Mutating a nanobody against bis(5'-nucleosyl)-tetraphosphatase

The nanobody covers a surface of helices and connecting loops on the symmetrical bis(5'-nucleosyl)-tetraphosphatase from Eubacteriales, where acidic side chains lie among hydrophobic ones. All structures and outcomes below come from computation, and none has been checked by experiment.

Target sequence: MYSIDDKKKYLKEILSQKRYQHSLNVAAECRKLAVKYGEDPDKAYYAGLLHDICKEMPAEEQKALVLESGFSVFKEELETRSLLHGIAGAYFVKTKYGVGDIDILNAIRFHTVGRAGMSLLEEIVYLGDLVSAERDYKDVEKMRRLVYTDLDMAMLYALTFSIKAVLKKNGLIPPCTIDGYNFYTALLKQEEKPDRSKKKDTD

Starting nanobody: QLQLVESGGGLVQAGGSMRLSCAASGSVKYFAMGWHRQAPGKQRELVAAIFRLIISYDDSVKGRFTISRDNTKNTVYLQMNSLKVEDTAVYYCARGTNGWGSPFGYWGQGTQVTVSS

A model of the two together, with the target as the first chain:
């Protein structure tokens, strides 16, 4: 059982109204995806609600949490301001709320970068953040259709989009993002292999 | 309320082969799935696990056992070749609560495998 009311109160106190509403929208989206794909809806709501808990924290505080956490992090993440809050957020949730569930912590930790072999909850939080109700970027409806069709296809599309965006800015790509892209590419190529019926040996 | 039902166990002569099946009442696609075994008087041990493209085997079965799955049938398999008397155990299908490396939280009733010399 996940305690929600105290988390909402805290988030409302420390986040801008826009970021608080985003957190609520992501939580709701994650719940819907969890129902569809067979994850615990309350767990998904909880992880989605908290994914941006450290987002508006000053950069030096985010970095201090990252360093204190002892988490394995990539130098590319440390050097990219917008990637610190996921790492800091996972540690903050672990220590402030005593969360020991590694699945929740990883869903927050990797929600900005992805990785190879993401759990169902990790995919739900990553993609729920991308398709929450307030999102209005170009092609968001295509992304929503993909997410409600197949999470793995949606993850590949999302990671591809993210990598292209970083390349356009000549930015750093964390190795885990590339590992994620390669993983989902290989996964989907394996699932698309045709049946070998035309080459079956029928003695 | 996820249900896991194993089948395919029985008696087999040493050196023989056997295939176990685990039918799940829900999706197996997005979850870690594993086969465990428990011999009389021993602790339950993980034999094989699969999560997406990641597959792991206990050293005692490497090269002899193969885990696989059919996501459209929500079914996980364990192909056991070159069976030995020490493979005799109750084999349990399990589904993880989380991704790779997390504890298994859902268990089948088990199927007996007996390898005779």
């Amino acid at each position: 059982m996940y305690s929600i009311d105290d988390k909402k109160k805290y988030l409302k106190e420390i986040l801008s109204q826009k970021r608080y509403q985003h957190s609520l929208n992501v939580a709701a989206e994650c719940r819907k995806l969890a129902v569809k794909y067979g994850e615990d809806p309350d767990k998904a709501y909880y992880a989605g609600l908290l994914h941006d808990i450290c987002k508006e924290m000053p950069a030096e505080e985010q970095k201090a949490l990252v360093l204190e956490s002892g988490f394995s992090v990539f130098k590319e993440e440390l050097e990219t301001r917008s990637l610190l809050h996921g790492i800091a957020g996972a540690y903050f949730v672990k220590t402030k709320y005593g969360v020991g569930d590694i699945d929740i912590l990883n869903a927050i930790r990797f929600h900005t970068v992805g990785r190879a072999g993401m759990s169902l909850l990790e995919e739900i939080v990553y993609l729920g953040d991308l398709v929450s109700a307030e999102r209005d970027y170009k092609d968001v409806e295509k992304m929503r259709r993909l997410v409600y069709t197949d999470l793995d296809m949606a993850m590949l599309y999302a990671l591809t989009f993210s990598i292209k965006a970083v390349l356009k800015k000549n930015g750093l790509i964390p190795p885990c993002t590339i590992d994620g892209y390669n993983f989902y590419t290989a996964l989907l190529k394996q699932e698309e292999k045709p049946d070998r019926s035309k080459k079956k040996d029928t003695d | 309320q996820l249900q896991l039902v194993e089948s395919g166990g029985g008696l087999v002569q040493a050196g023989g082969s056997m295939r176990l099946s685990c039918a799940a009442s829900g999706s197996v696609k997005y979850f870690a799935m594993g086969w465990h075994r428990q011999a009389p008087g021993k602790q339950r041990e993980l034999v094989a696990a699969i999560f997406r493209l990641i597959i792991s085997y206990d050293d005692s079965v490497k090269g002899r056992f193969t885990i696989s799955r059919d996501n459209t049938k929500n079914t996980v398999y364990l192909q056991m070749n070159s069976l030995k008397v020490e493979d005799t155990a109750v084999y349990y299908c399990a589904r993880g609560t989380n991704g790779w490396g997390s504890p298994f939280g859902y268990w089948g009733q088990g199927t007996q495998v007996t390898v005779s010399s």

Residues are numbered sequentially along each chain, not by an antibody scheme. At the start, the binder's CDR1 lies against target Y37, L120, D150 and L151. CDR2 meets target G117, E123, D152 and the helix bearing F183, while CDR3 reaches target K43 and D103. Each round is compared with the parent sequence, the best design up to that point.

1. L53F in CDR2 gives higher predicted affinity. Leucine rests on target F183, A186 and L187; phenylalanine keeps these and reaches Q190, probably covering the helix more fully. The pose shifts, bringing binder F51 against target F183 and binder N98 to target I102 and N106, while binder K29 loses its salt bridge to target D150. The mutation is carried forward.

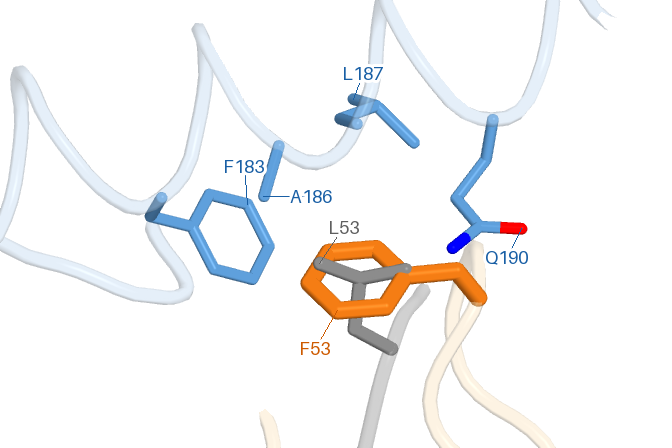
L53F beside target F183, A186, L187 and Q190, with the old side chain gray, the new one orange and target residues blue. Dashes in these pictures mark polar contacts in a single prediction; some don't hold up in repeat predictions, and the text doesn't count them.

2. With R52Y and N98Y, predicted affinity is much lower. Tyrosine at 52 replaces salt bridges to target E123 and D152 with a hydrogen bond to D152. Tyrosine at 98 gives up hydrogen bonds to target D103, N106, R115, S119 and E122. Either loss of polar pairing could be responsible, and neither mutation is kept.

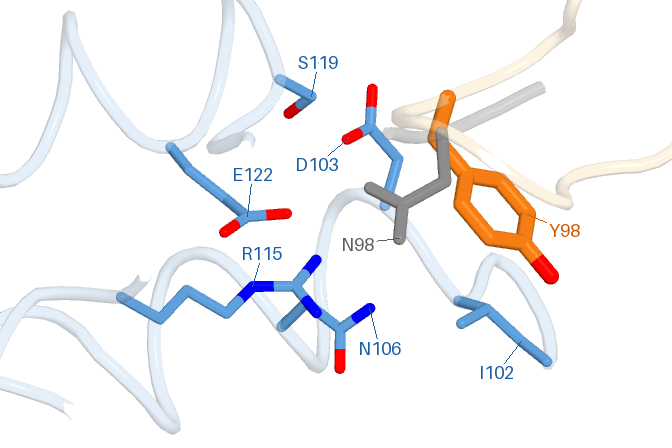
N98Y among target I102, D103, N106, R115, S119 and E122.

3. S27L and R52K together make predicted affinity higher. Leucine settles against target Y37, which serine only grazes, and lysine preserves the salt bridges to target E123 and D152. Binder K29 regains target D150, and binder Y30 hydrogen-bonds to the backbone of target L151. This round cannot divide the credit, and both mutations enter the parent sequence.

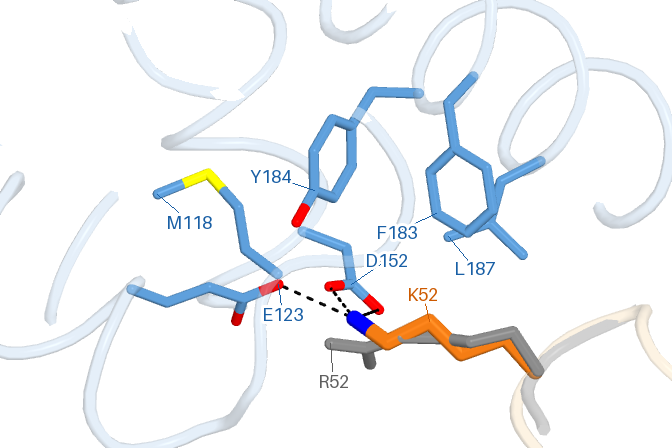
R52K with target E123, D152, F183 and L187.

4. For G99Y in CDR3, predicted affinity is higher. Glycine hardly meets target S119, whereas tyrosine lies against target G117, where the absence of a side chain may leave room for a ring. The pose adjusts: binder N98 moves from target D103 to S119 and the G117 backbone, and binder T97 takes over the D103 contact. The parent sequence now includes Y99.

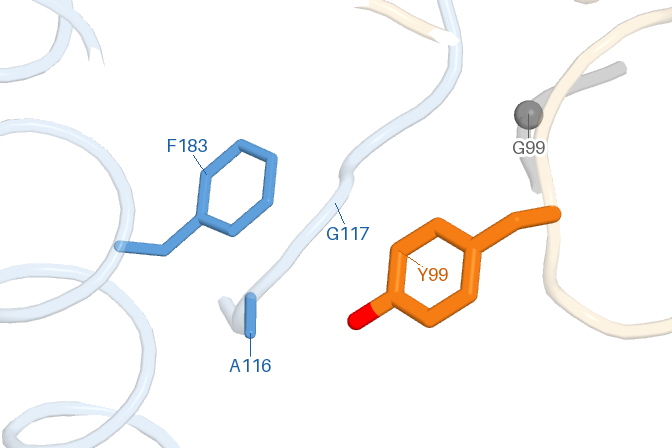
G99Y near target A116, G117 and F183, with the old binder overlaid on the new pose.

5. Combining F53M and R95L leaves predicted affinity much lower. Methionine stays on the target helix but misses Q190, and leucine loses arginine's glancing contact with target G38. Binder N98 and Y99 also let go of target G117. The missing ring, the missing charge or both may matter, and the parent sequence stands.

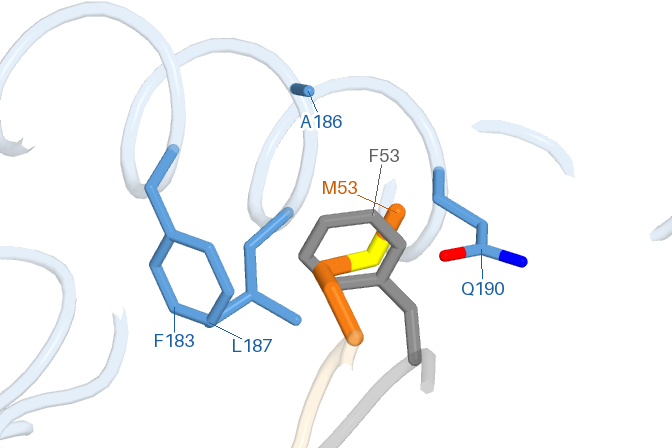
F53M against target F183, A186, L187 and Q190.

6. I54T lowers predicted affinity and is set aside. Isoleucine leans on target F183, while the smaller, more polar threonine finds no stable partner, which suggests that hydrophobic cover is useful here. In CDR3, Y99 and W100 also lose contacts with the target's R115–G117 loop.

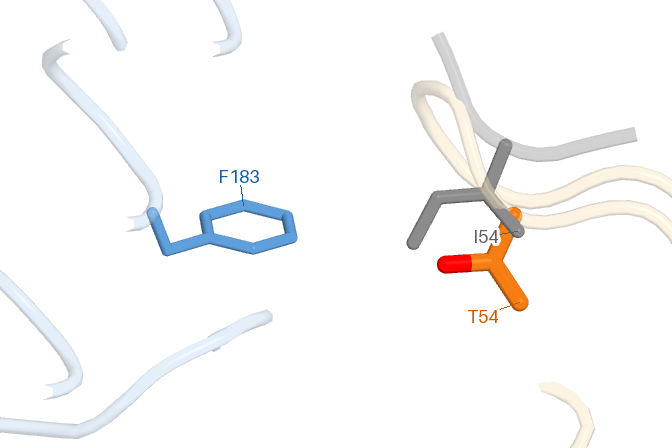
I54T next to target F183.

7. When F31Y is paired with R95Y, predicted affinity is lower. Y31 still touches target L120 and adds a hydrogen bond to the target G38 backbone, but Y95 makes no lasting contact, and binder N98 and Y99 lose target G117. The new bond apparently cannot offset the losses, so the pair is dropped.

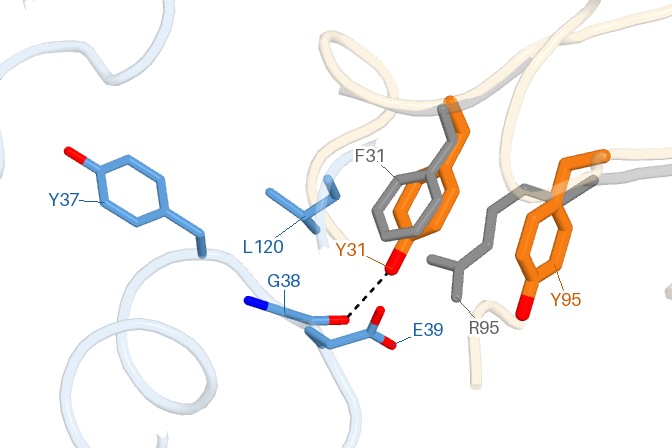
F31Y and R95Y with target Y37, G38, E39 and L120.

8. F31W leaves predicted affinity essentially unchanged. Tryptophan retains target L120 and extends to E39, while binder W100 replaces Y99 against target G117. There seems to be room for a larger ring but little reward, and the parent sequence keeps F31.

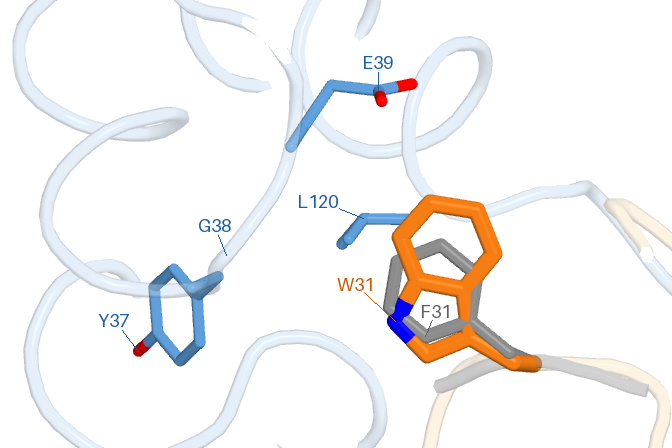
F31W with target Y37, G38, E39 and L120.

9. Y30L with I54V yields much lower predicted affinity. Leucine holds target Y37 and L120 but loses tyrosine's contacts with L151 and D152, including the hydrogen bond to the L151 backbone. Valine only brushes target F183, and the bridge from binder K29 to target D150 breaks. Both replacements may simply be too short, and neither is retained.

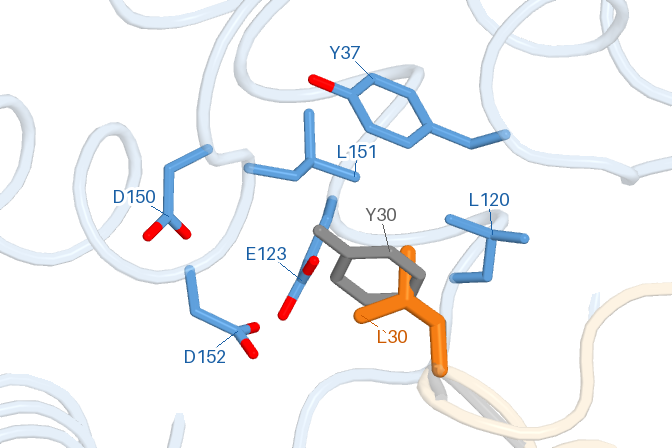
Y30L among target Y37, L120, D150, L151 and D152.

10. After T97D, predicted affinity is much lower. Threonine sits against target D103, so aspartate puts a negative charge close to both that residue and target E39. Repulsion is the likely cause, and binder N98 also loses its hydrogen bond to target G117. T97 stays.

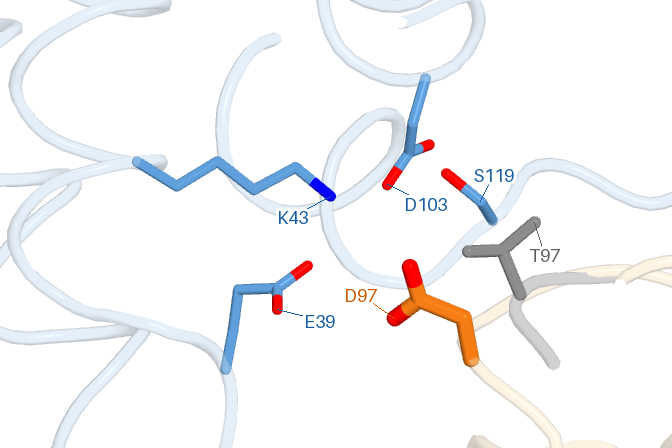
T97D near target E39, K43, D103 and S119.

11. K52R, which restores the starting residue, gives lower predicted affinity. Both side chains bridge to target E123 and D152 and touch F183 and L187, so the local contacts do not explain the difference. Binder Y99 and W100 lose contacts with the target's R115–G117 loop, hinting that lysine may seat the nanobody better. K52 remains.

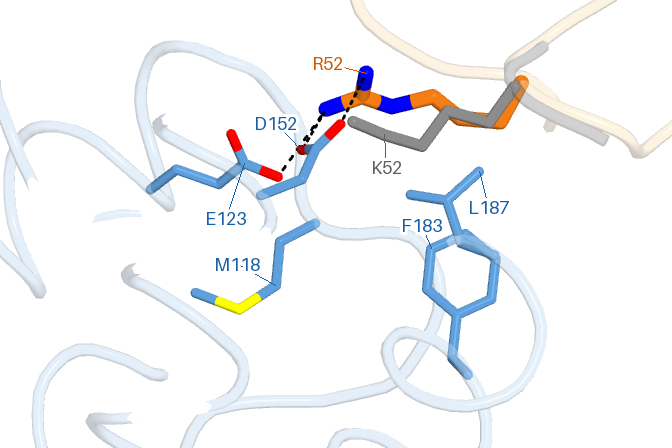
K52R with target M118, E123, D152, F183 and L187.

12. The reversions L27S and F53L result in lower predicted affinity. Serine no longer engages target Y37, leucine falls short of target Q190, and CDR3 loses contacts with target A116 and G117. This fits a benefit from the larger side chains without separating their effects, and the parent sequence keeps both.

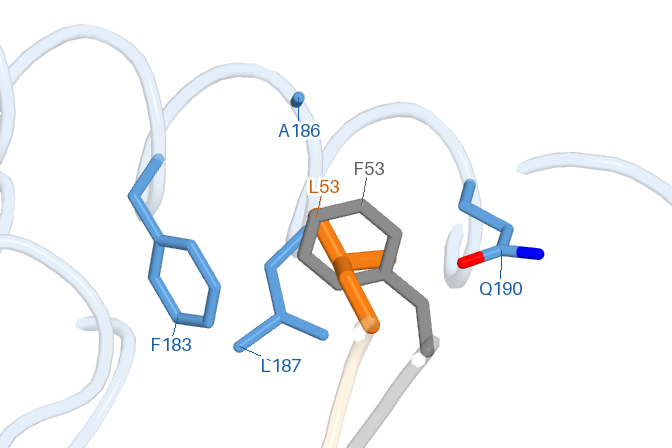
F53L against target F183, A186, L187 and Q190.

13. With K52F, predicted affinity is much lower, and lysine is kept. The variant cannot be placed reliably on the target, so its contacts are unknown. Phenylalanine cannot form lysine's salt bridges to target E123 and D152, a plausible reason for the drop.

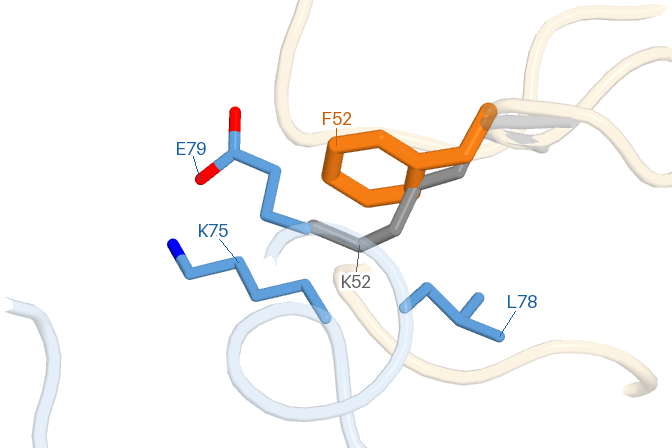
K52F with target K75, L78 and E79, the old binder overlaid on the new pose.

14. R95A lowers predicted affinity and is not adopted. Arginine only skims target G38 and alanine makes no consistent contact, so direct packing explains little. Binder N98 loses its hydrogen bond to target G117, suggesting that arginine may support the shape of CDR3; its charge may also suit this acidic surface.

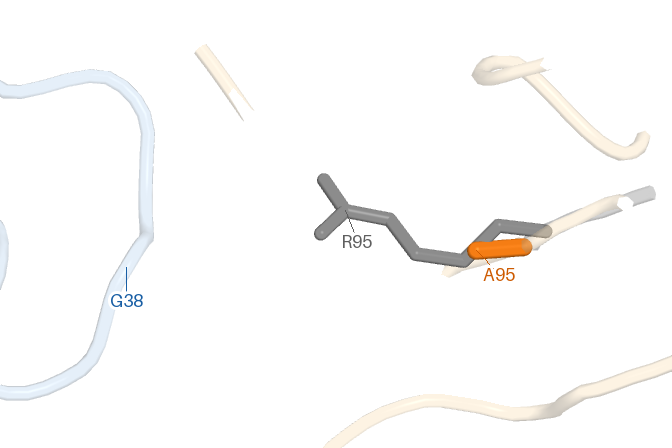
R95A beside target G38.

15. For Y30E plus N98L, predicted affinity is much lower, and the modelled placement is too uncertain to interpret. In the parent sequence, Y30 lies on a largely hydrophobic patch beside target D152, where glutamate would probably be unwelcome. Leucine at 98 lacks the amide that can bond to the target G117 backbone. Either could contribute, and both are discarded.

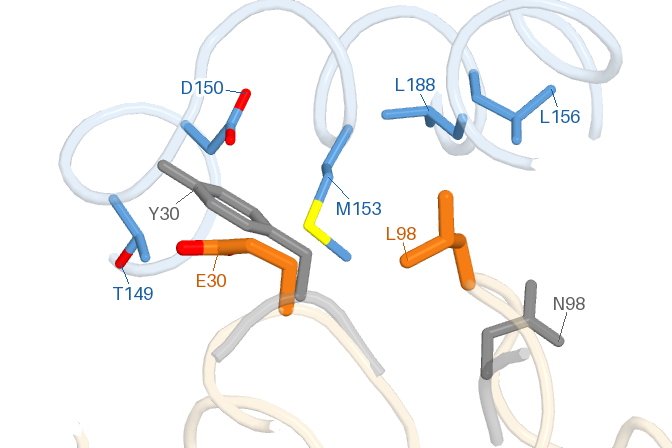
Y30E and N98L with target T149, D150, M153, L156 and L188, the old binder overlaid on the new pose.

16. F53Y and I54G bring predicted affinity much lower, with no dependable model of the complex. Glycine removes a side chain that covers target F183 and may loosen CDR2, while tyrosine adds a hydroxyl at a mostly nonpolar patch. Both explanations are tentative, and the parent sequence is unchanged.

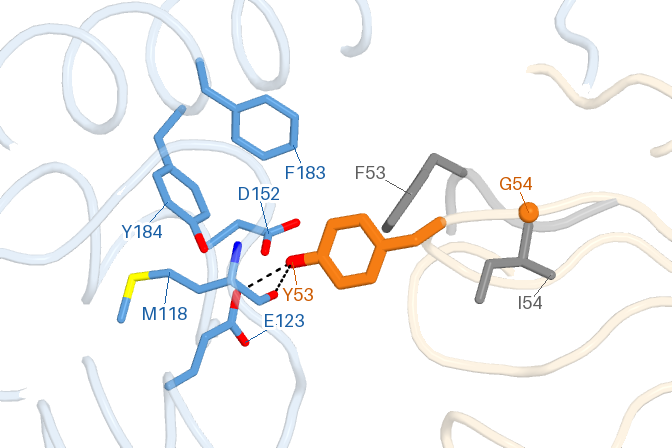
F53Y and I54G with target M118, E123, D152, F183 and Y184, the old binder overlaid on the new pose.

17. N98S gives lower predicted affinity. In a shifted pose, serine hydrogen-bonds to target E39 and D103 and pairs its backbone with that of L120, replacing asparagine's contacts with G117 and S119. Binder Y99 swings from target G117 to I102 and D103, and binder W100 leaves target R115. The new bonds seem worth less than the arrangement they displace, so N98 stays.

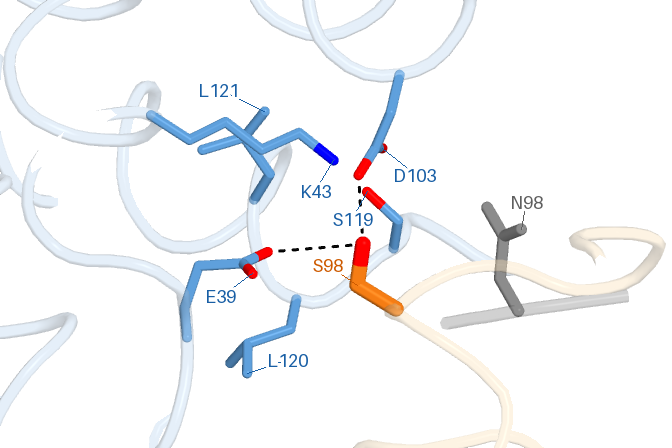
N98S near target E39, D103, S119 and L120, with the old binder overlaid on the new pose.

The best design overall is the parent sequence from round 4, carrying S27L, R52K, L53F and G99Y. Its predicted affinity is much higher than that of the starting nanobody, and its interface is modelled with confidence.

Final nanobody: QLQLVESGGGLVQAGGSMRLSCAASGLVKYFAMGWHRQAPGKQRELVAAIFKFIISYDDSVKGRFTISRDNTKNTVYLQMNSLKVEDTAVYYCARGTNYWGSPFGYWGQGTQVTVSS

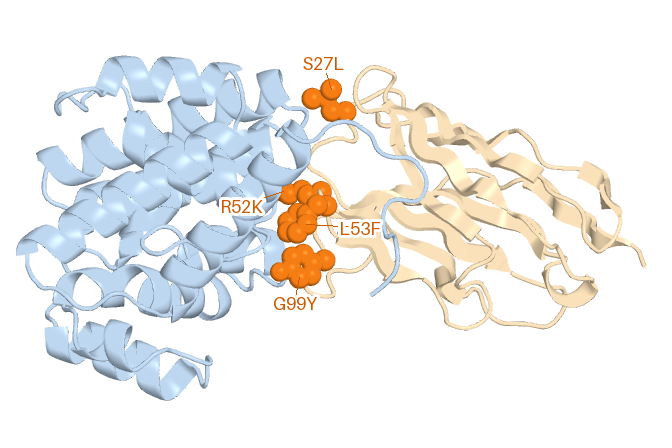
The final complex, with the target pale blue, the binder pale orange and the side chains that differ from the start as orange spheres.

Against this target, the predictions favor a positive charge at binder position 52, lysine over arginine, facing target E123 and D152. Beside it they favor hydrophobic cover for the target's F183 helix, from phenylalanine at 53 and isoleucine at 54. In CDR1, the preferred design sets L27, Y30 and an aromatic residue at 31 over target Y37, L120 and L151, with binder K29 paired to target D150. In CDR3 it keeps R95 and an uncharged T97, while the N98 amide and the rings of Y99 and W100 engage the target's R115–S119 loop. The predictions argue against placing an acid near the target's carboxylates, exchanging the charge at 52 for a ring, shrinking position 54 or replacing R95.